Student: The target is a DUF5675 domain-containing protein, with this sequence: MVLFLTRTYFPDGTNGKLLCEGKFICYTIELPWKNNEKRVSCIPEGKYFIRKRYSQKFKWHLEVVDVKNRSLILFHPANNALKELHGCIAPVTKLSGPGLGLMSRVAFKKLKKIVYQALDTDESVALIVES

The starting design is a 78-residue minibinder: QRPSVRTLARRIERLYRRMSRIAARGGRANRARTRRLYRRLQRLVLRFLRANKDSFSADERRVIRIYYRAVRLYRRSQ

Structure prediction before any mutation:
């Protein structure tokens, strides 16, 4: 499975579209690009792989692995990038402004179902981040 | 021995060219052949992405571009 995240950068956030093999899944919001600085920047463009992850806060969710000089880059619900994100990616159902979205939990549930279906059959899930 | 990432990139390009030719013919049999070629292309692309250590290499950019075209071609052919 190959996911494409196509971004548009704004001063106050980064908005994106997430496609699974040409099919639209959801939009995304992230922090603005700040040279990959920890806790204030979205992650670099490039290729990544996704794994399942569990935590008490997010329960079963998704981790983007092997991000240069970053740790714990997740997909998790959020509607406001500047307030709720420290480098993670939030799926959203609708975009409402730069780094702002609506109904993130709905979009996250949809994304998780698609990705877990692949991971549970030992299929690799790559994430291509581009603009 | 495993093929080099350059060899995988060349195989992916050749497979895309074949897929493009078969898809252009149209019809039920060629749609089925296009689907099989597309699934083989997907597997090679994932194998390349795991094997290639340089995310900014020209080969990786080419493979991603080919795969993006292959996805569009596949969807239009079905």
């Amino acid at each position: 499975m190959v996911l494409f995240l196509t971004r548009t950068y704004f001063p106050d956030g980064t908005n994106g579209k997430l496609l699974c093999e040409g099919k639209f899944i959801c939009y995304t919001i992230e922090l603005p690009w700040k040279n990959n600085e920890k806790r204030v920047s979205c992650i670099p463009e490039g290729k990544y792989f996704i794994r399942k992850r569990y935590s008490q806060k997010f329960k079963w969710h998704l981790e983007v692995v092997d991000v240069k000089n970053r740790s714990l880059i997740l997909f998790h619900p959020a509607n406001n990038a500047l307030k709720e994100l420290h480098g993670c990616i939030a799926p959203v159902t609708k975009l409402s402004g730069p780094g702002l979205g609506l109904m993130s939990r709905v979009a996250f549930k949809k994304l998780k179902k698609i990705v877990y279906q692949a991971l549970d059959t030992d299929e690799s899930v790559a994430l291509i981040v581009e603009s | 021995q495993r093929p080099s990432v350059r060899t995988l990139a060349r195989r992916i390009e050749r497979l895309y060219r074949r897929m493009s030719r078969i898809a252009a013919r149209g019809g039920r049999a060629n749609r089925a052949r296009t689907r099989r070629l597309y699934r083989r292309l997907q597997r090679l692309v994932l194998r390349f992405l795991r094997a290639n250590k340089d995310s900014f290499s020209a080969d990786e950019r080419r493979v991603i571009r080919i795969y993006y075209r292959a996805v569009r071609l596949y969807r239009r052919s079905q």

Tutor: Every structure and binding effect we discuss is a computed prediction, not a measurement.

Student: The first design is F56->G + E60->K. On the binder, loop residue F56 grazes target E45, and E60 in helix 3 forms a salt bridge with target K47. Is predicted affinity enhanced over the start?

Tutor: No, diminished, and no reliable binding arrangement emerges. Reversing the charge probably repels target K47, and glycine may loosen the loop, but the two effects cannot be separated. The starting design remains the baseline.

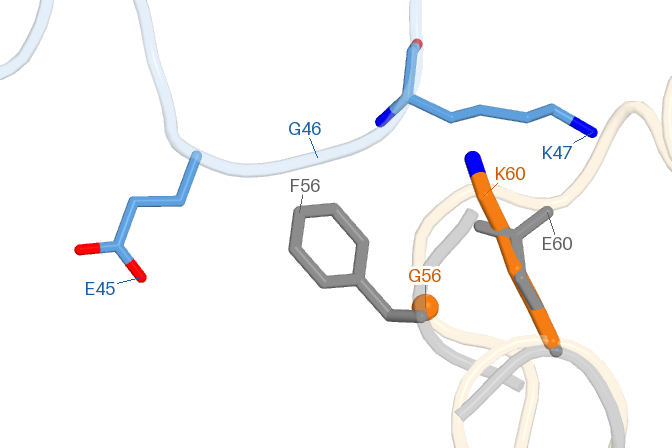
F56->G + E60->K is overlaid on the earlier pose near target E45, G46 and K47, with old side chains gray, new ones orange and target residues blue. These views use one predicted model apiece and draw its polar contacts as dashes; only those that persist from model to model count as bonds in the text.

Student: Binder S55, in the same loop, brushes target K47. Would you expect S55->D to help engagement?

Tutor: No, it should hinder engagement. The binder cannot be placed with confidence, so no contacts explain why an acid beside a lysine fares poorly here.

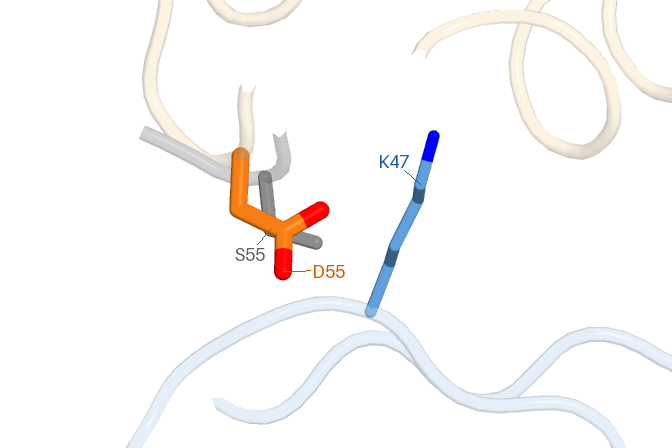
S55->D is shown with target K47.

Student: Binder Y38, in helix 2, only skims target E21. How does Y38->F compare with the baseline in affinity?

Tutor: It is predicted to outperform it by far, and becomes the new baseline. F38 rests against target E21, perhaps because the ring settles more easily without its hydroxyl. Binder L49 also gains contact with target F49, and binder R75 hydrogen-bonds to the target's E21 backbone, while binder Y68 leaves target F4.

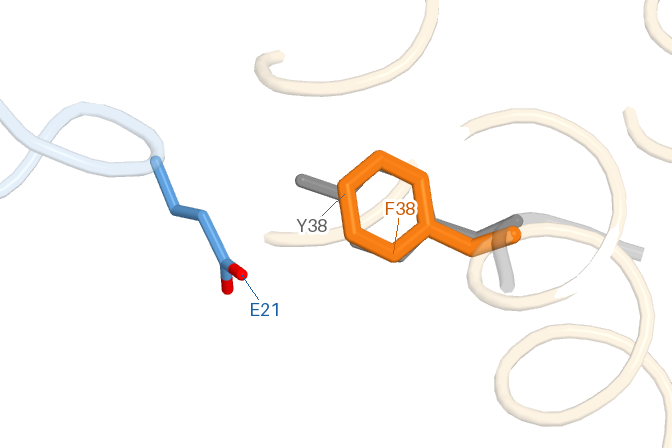
Y38->F is shown beside target E21.

Student: Binder R50, in helix 2, lies against target F49 and hydrogen-bonds to target S124. The binder's loop residue N52 has a backbone hydrogen bond with target K47. Good or bad for binding: R50->W + N52->M?

Tutor: Very bad, by prediction, with no dependable placement on the target. Tryptophan may be unable to reproduce arginine's flexible reach to target S124, though the methionine could share the blame.

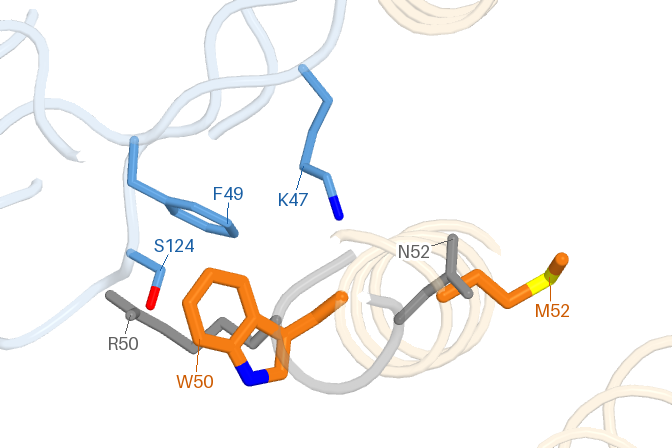
R50->W + N52->M is overlaid on the earlier pose near target K47, F49 and S124.

Student: L46->Y + R50->F replaces that arginine along with its helix 2 neighbor L46, which touches target M1 and V2. Is it an upgrade or a downgrade?

Tutor: A large predicted downgrade. Binder Y46 hydrogen-bonds to the target backbone at M1 and S124, and binder F50 meets target K47, Y48, F49 and A126. But the binder shifts: its loop gains contacts, while its F38 and R39 lose target E21 and its L49 stops leaning on target K47. The bulky rings probably push it out of position.

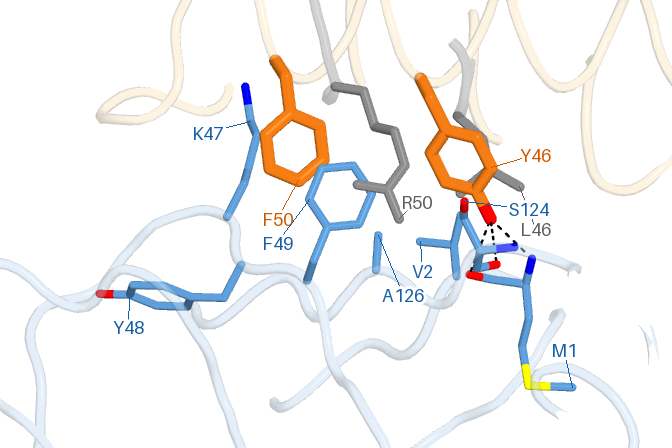
L46->Y + R50->F is shown with target M1, V2, K47, Y48, F49, S124 and A126.

Student: Binder L49, in helix 2, nestles against target K47 and F49, with a backbone hydrogen bond to K47. Would L49->K disrupt binding?

Tutor: Yes, predicted binding is severely disrupted, and no convincing complex forms. Lysine likely puts a charge where nonpolar packing is needed, right beside the target's own lysine.

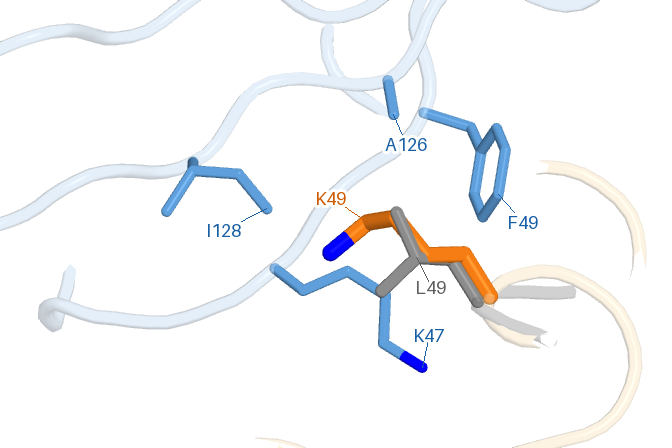
L49->K is overlaid on the earlier pose near target K47, F49, A126 and I128.

Student: Binder S55 brushes target K47, while binder R75, in helix 3, bonds to the target's E21 backbone and touches its G22. Does S55->Q + R75->K enhance affinity?

Tutor: No, predicted affinity is greatly diminished. Q55 bonds to the target backbone at K47, and K75 at G22. Binder Y68 regains target F4, but binder F38, L49 and I64 lose target E21, F49 and F4 respectively. Those losses may outweigh the new bonds, although neither mutation is isolated.

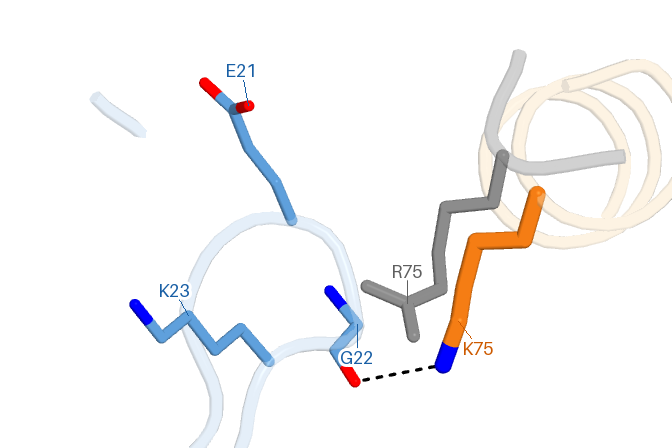
R75->K is shown with target E21, G22 and K23.

Student: In the binder's helix 3, Y68 has no lasting target contact and Y74 just reaches target E21. Would you expect Y68->K + Y74->K to help engagement?

Tutor: Yes, it should help, and both mutations join F38 in the baseline. K68 lies along target F4 and forms a salt bridge with target E130, while K74 forms one with target E21. Binder L49 loses target F49. Matching two target acids plausibly explains the gain, but the credit belongs to the pair.

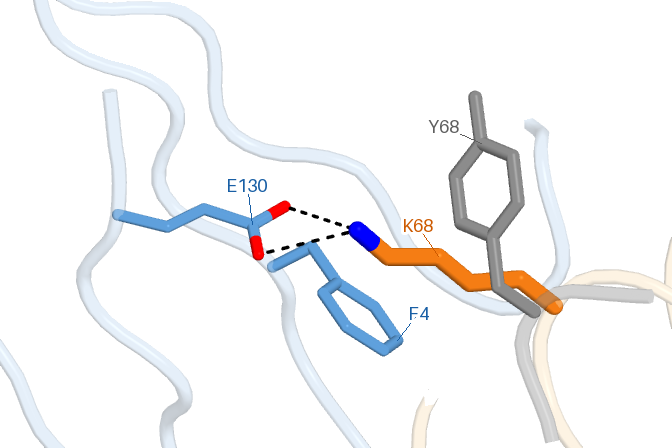
Y68->K is shown with target F4 and E130.

Student: Binder Q42, in helix 2, lightly touches target M1, V2, E21 and E123, and binder F56 grazes target E45. How does Q42->T + F56->K compare with the baseline?

Tutor: It matches it closely in predicted affinity, so the baseline stays. T42 only skims target M1, K56 finds no steady partner, and binder L49 regains target F49. Neither replaced side chain seems to contribute much.

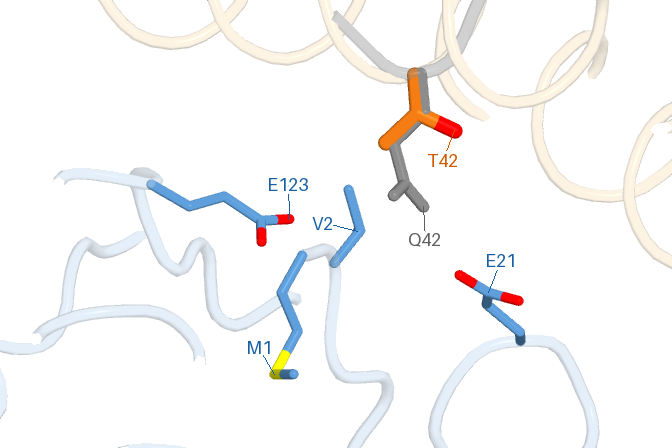
Q42->T is shown near target M1, V2, E21 and E123.

Student: Binder L49 still holds target K47 through packing and a backbone hydrogen bond. Good or bad for binding: L49->D?

Tutor: Very bad in the prediction, which gives no trustworthy pose. Aspartate might seem a partner for lysine, but both charges fare badly here. That suggests the position needs leucine's nonpolar bulk against the carbon stretch of target K47.

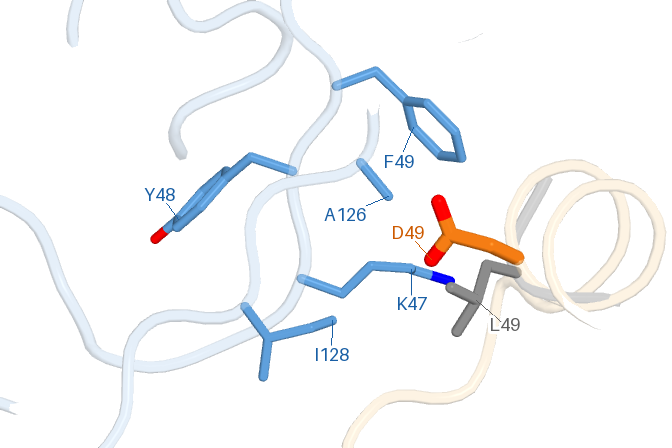
L49->D is overlaid on the earlier pose near target K47, Y48, F49, A126 and I128.

Student: Binder S55 brushes target K47, and binder K74 pairs with target E21. Is S55->Q + K74->R an upgrade or a downgrade?

Tutor: Neither; a predicted sideways move. R74 keeps the salt bridge, Q55 bonds to the target's K47 backbone, and binder Q42 gains a hydrogen bond to target E21. Either positive residue seems to serve at 74. Tolerance of Q55 also casts suspicion on R75->K in the earlier pair, though the baseline differs.

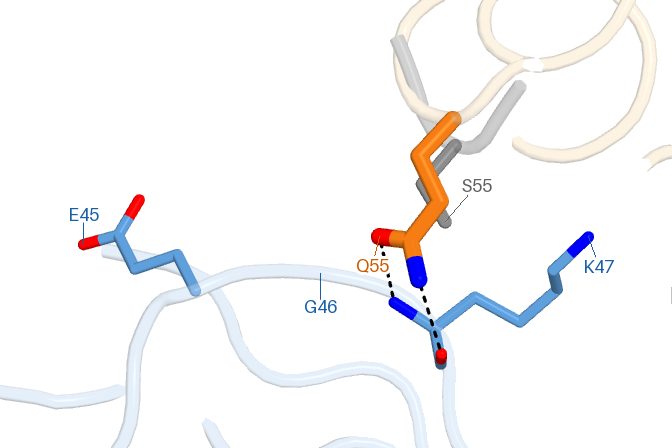
S55->Q is shown with target E45, G46 and K47.

Student: Binder A9, in helix 1, has no persistent target contact, and S55 has its faint one with target K47. Would A9->L + S55->D disrupt binding?

Tutor: No, modelled binding looks undisturbed. L9 stays off the interface, D55 adds a salt bridge and a hydrogen bond to target K47, and binder F56 meets target I128. The new polar bonds may only repay the cost of displacing water.

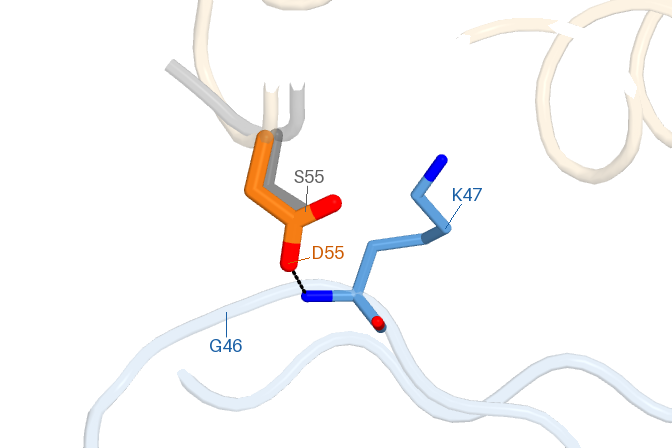
S55->D is shown beside target G46 and K47.

Student: Binder Q42 has only glancing contacts, while N52 has its backbone hydrogen bond with target K47. Does Q42->T + N52->E enhance affinity?

Tutor: No, computed affinity is comparable. T42 skims target M1, and E52 keeps the backbone bond, which presumably needs no particular side chain. Binder L49 gains target F49 and binder S55 gains target G46 and K47, without net benefit.

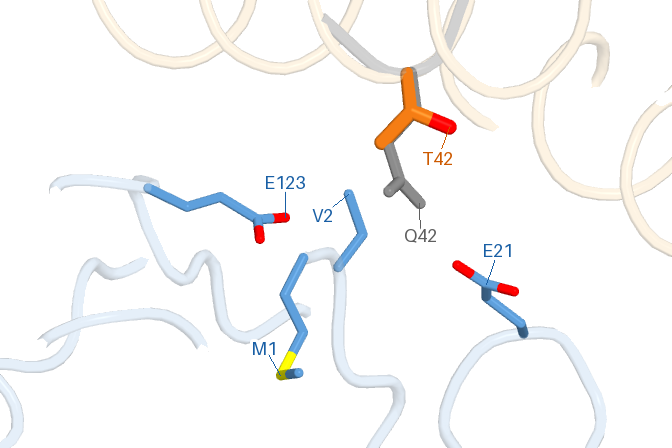
Q42->T is shown with target M1, V2, E21 and E123.

Student: Q42->T + S55->Q changes two binder residues with light contacts, around target M1 and K47 respectively. Would you expect it to help?

Tutor: No, predicted engagement seems unaffected. T42 again skims target M1, Q55 fits against target G46 and K47 and bonds to the latter's backbone, and binder L49 regains target F49. Both mutated positions appear peripheral.

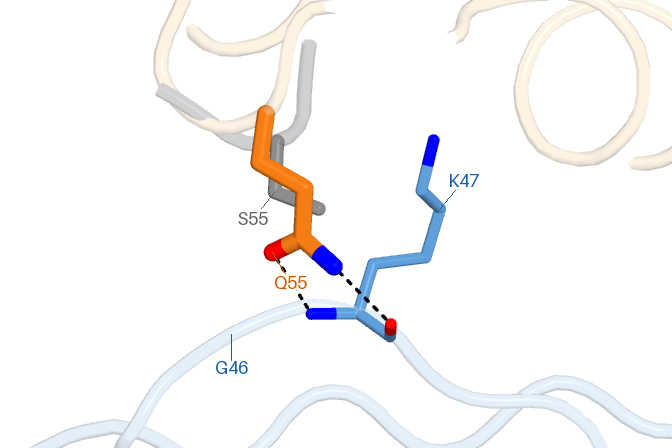
S55->Q is shown near target G46 and K47.

Student: At those same lightly engaged positions, how does Q42->E + S55->D compare with the baseline?

Tutor: Its predicted affinity is a close match. E42 sits near the like charges of target E21 and E123, D55 forms a salt bridge with target K47, and binder R75 bonds to the target's G22 backbone. Repulsion and attraction could cancel, or both could be weak.

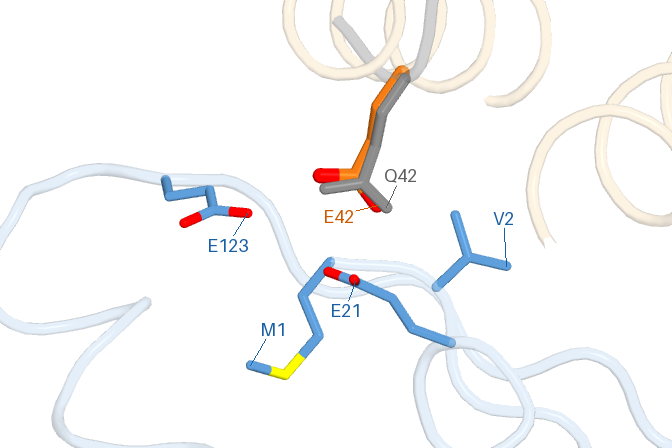
Q42->E is shown with target M1, V2, E21 and E123.

Student: Good or bad on this baseline: S55->D alone, replacing the serine that brushes target K47?

Tutor: Neither good nor bad, as predicted. D55 forms the salt bridge with target K47 to no advantage, which favors both charge effects being weak in the previous design. The same mutation hurts the starting design, so its effect apparently depends on the surrounding sequence.

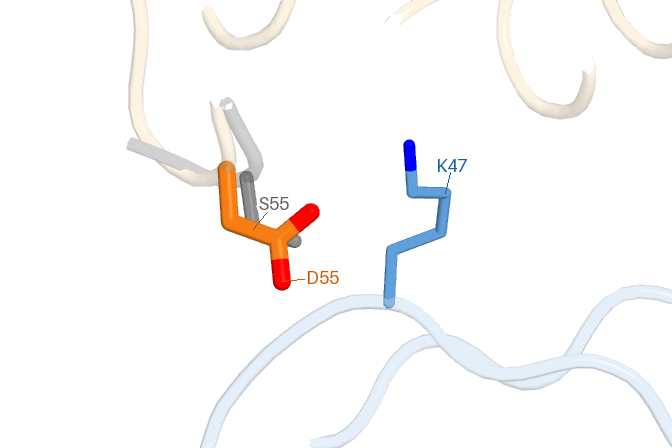
S55->D is shown next to target K47.

Student: Binder L46 rests on target M1, V2 and S124, and binder F56 grazes target E45. Is L46->I + F56->L an upgrade or a downgrade?

Tutor: Neither; the prediction is a sideways move. I46 keeps only target V2, L56 meets target G46, and binder S55 bonds to the target's K47 backbone. A similarly sized aliphatic residue seems sufficient at 46.

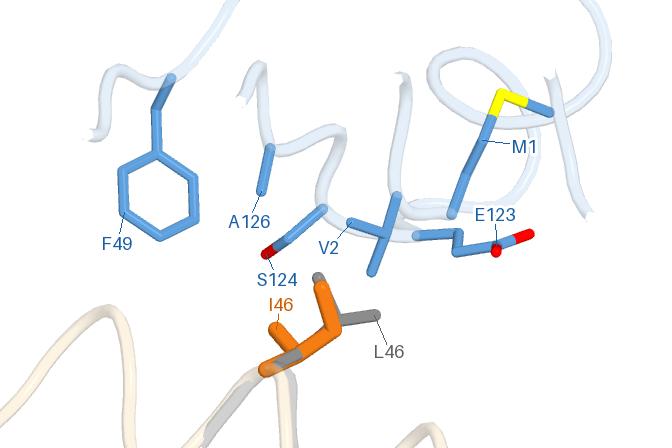
L46->I is shown with target M1, V2, F49, E123, S124 and A126.

Student: Which design is best overall?

Tutor: The baseline carrying Y38->F + Y68->K + Y74->K, predicted to bind far better than the start, with a confidently modelled interface: QRPSVRTLARRIERLYRRMSRIAARGGRANRARTRRLFRRLQRLVLRFLRANKDSFSADERRVIRIYKRAVRLKRRSQ

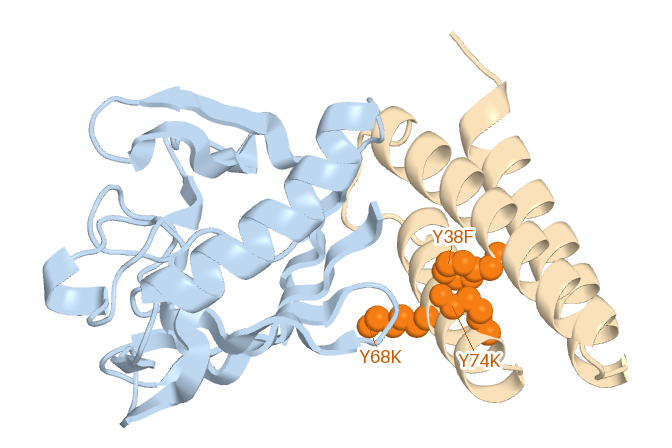
The whole final complex shows the target in pale blue and the binder in pale orange, with side chains that differ from the start as orange spheres.

Student: What does this target want from a binder?

Tutor: The predictions favor nonpolar packing on the target's strands: binder L46 on M1 and V2, binder L49 on K47, binder I64 on F4 and I128, and binder Y67 on V2 and F4. Around target E21, they favor phenylalanine over tyrosine at binder position 38, with binder V71 also in contact. They also favor positive charges facing the target's acids: lysine at 68 for E130, and lysine or arginine at 74 for E21.

They support keeping binder R50 against target F49 and S124, binder E60 paired with target K47, and binder R75 beside target G22, although that evidence comes from double mutations. They disfavor a charge at binder position 49 and bulky rings at 46 and 50 together. Extra polar bonds from the binder's loop bring no predicted gain, so preserving the existing packing appears to matter more than adding them.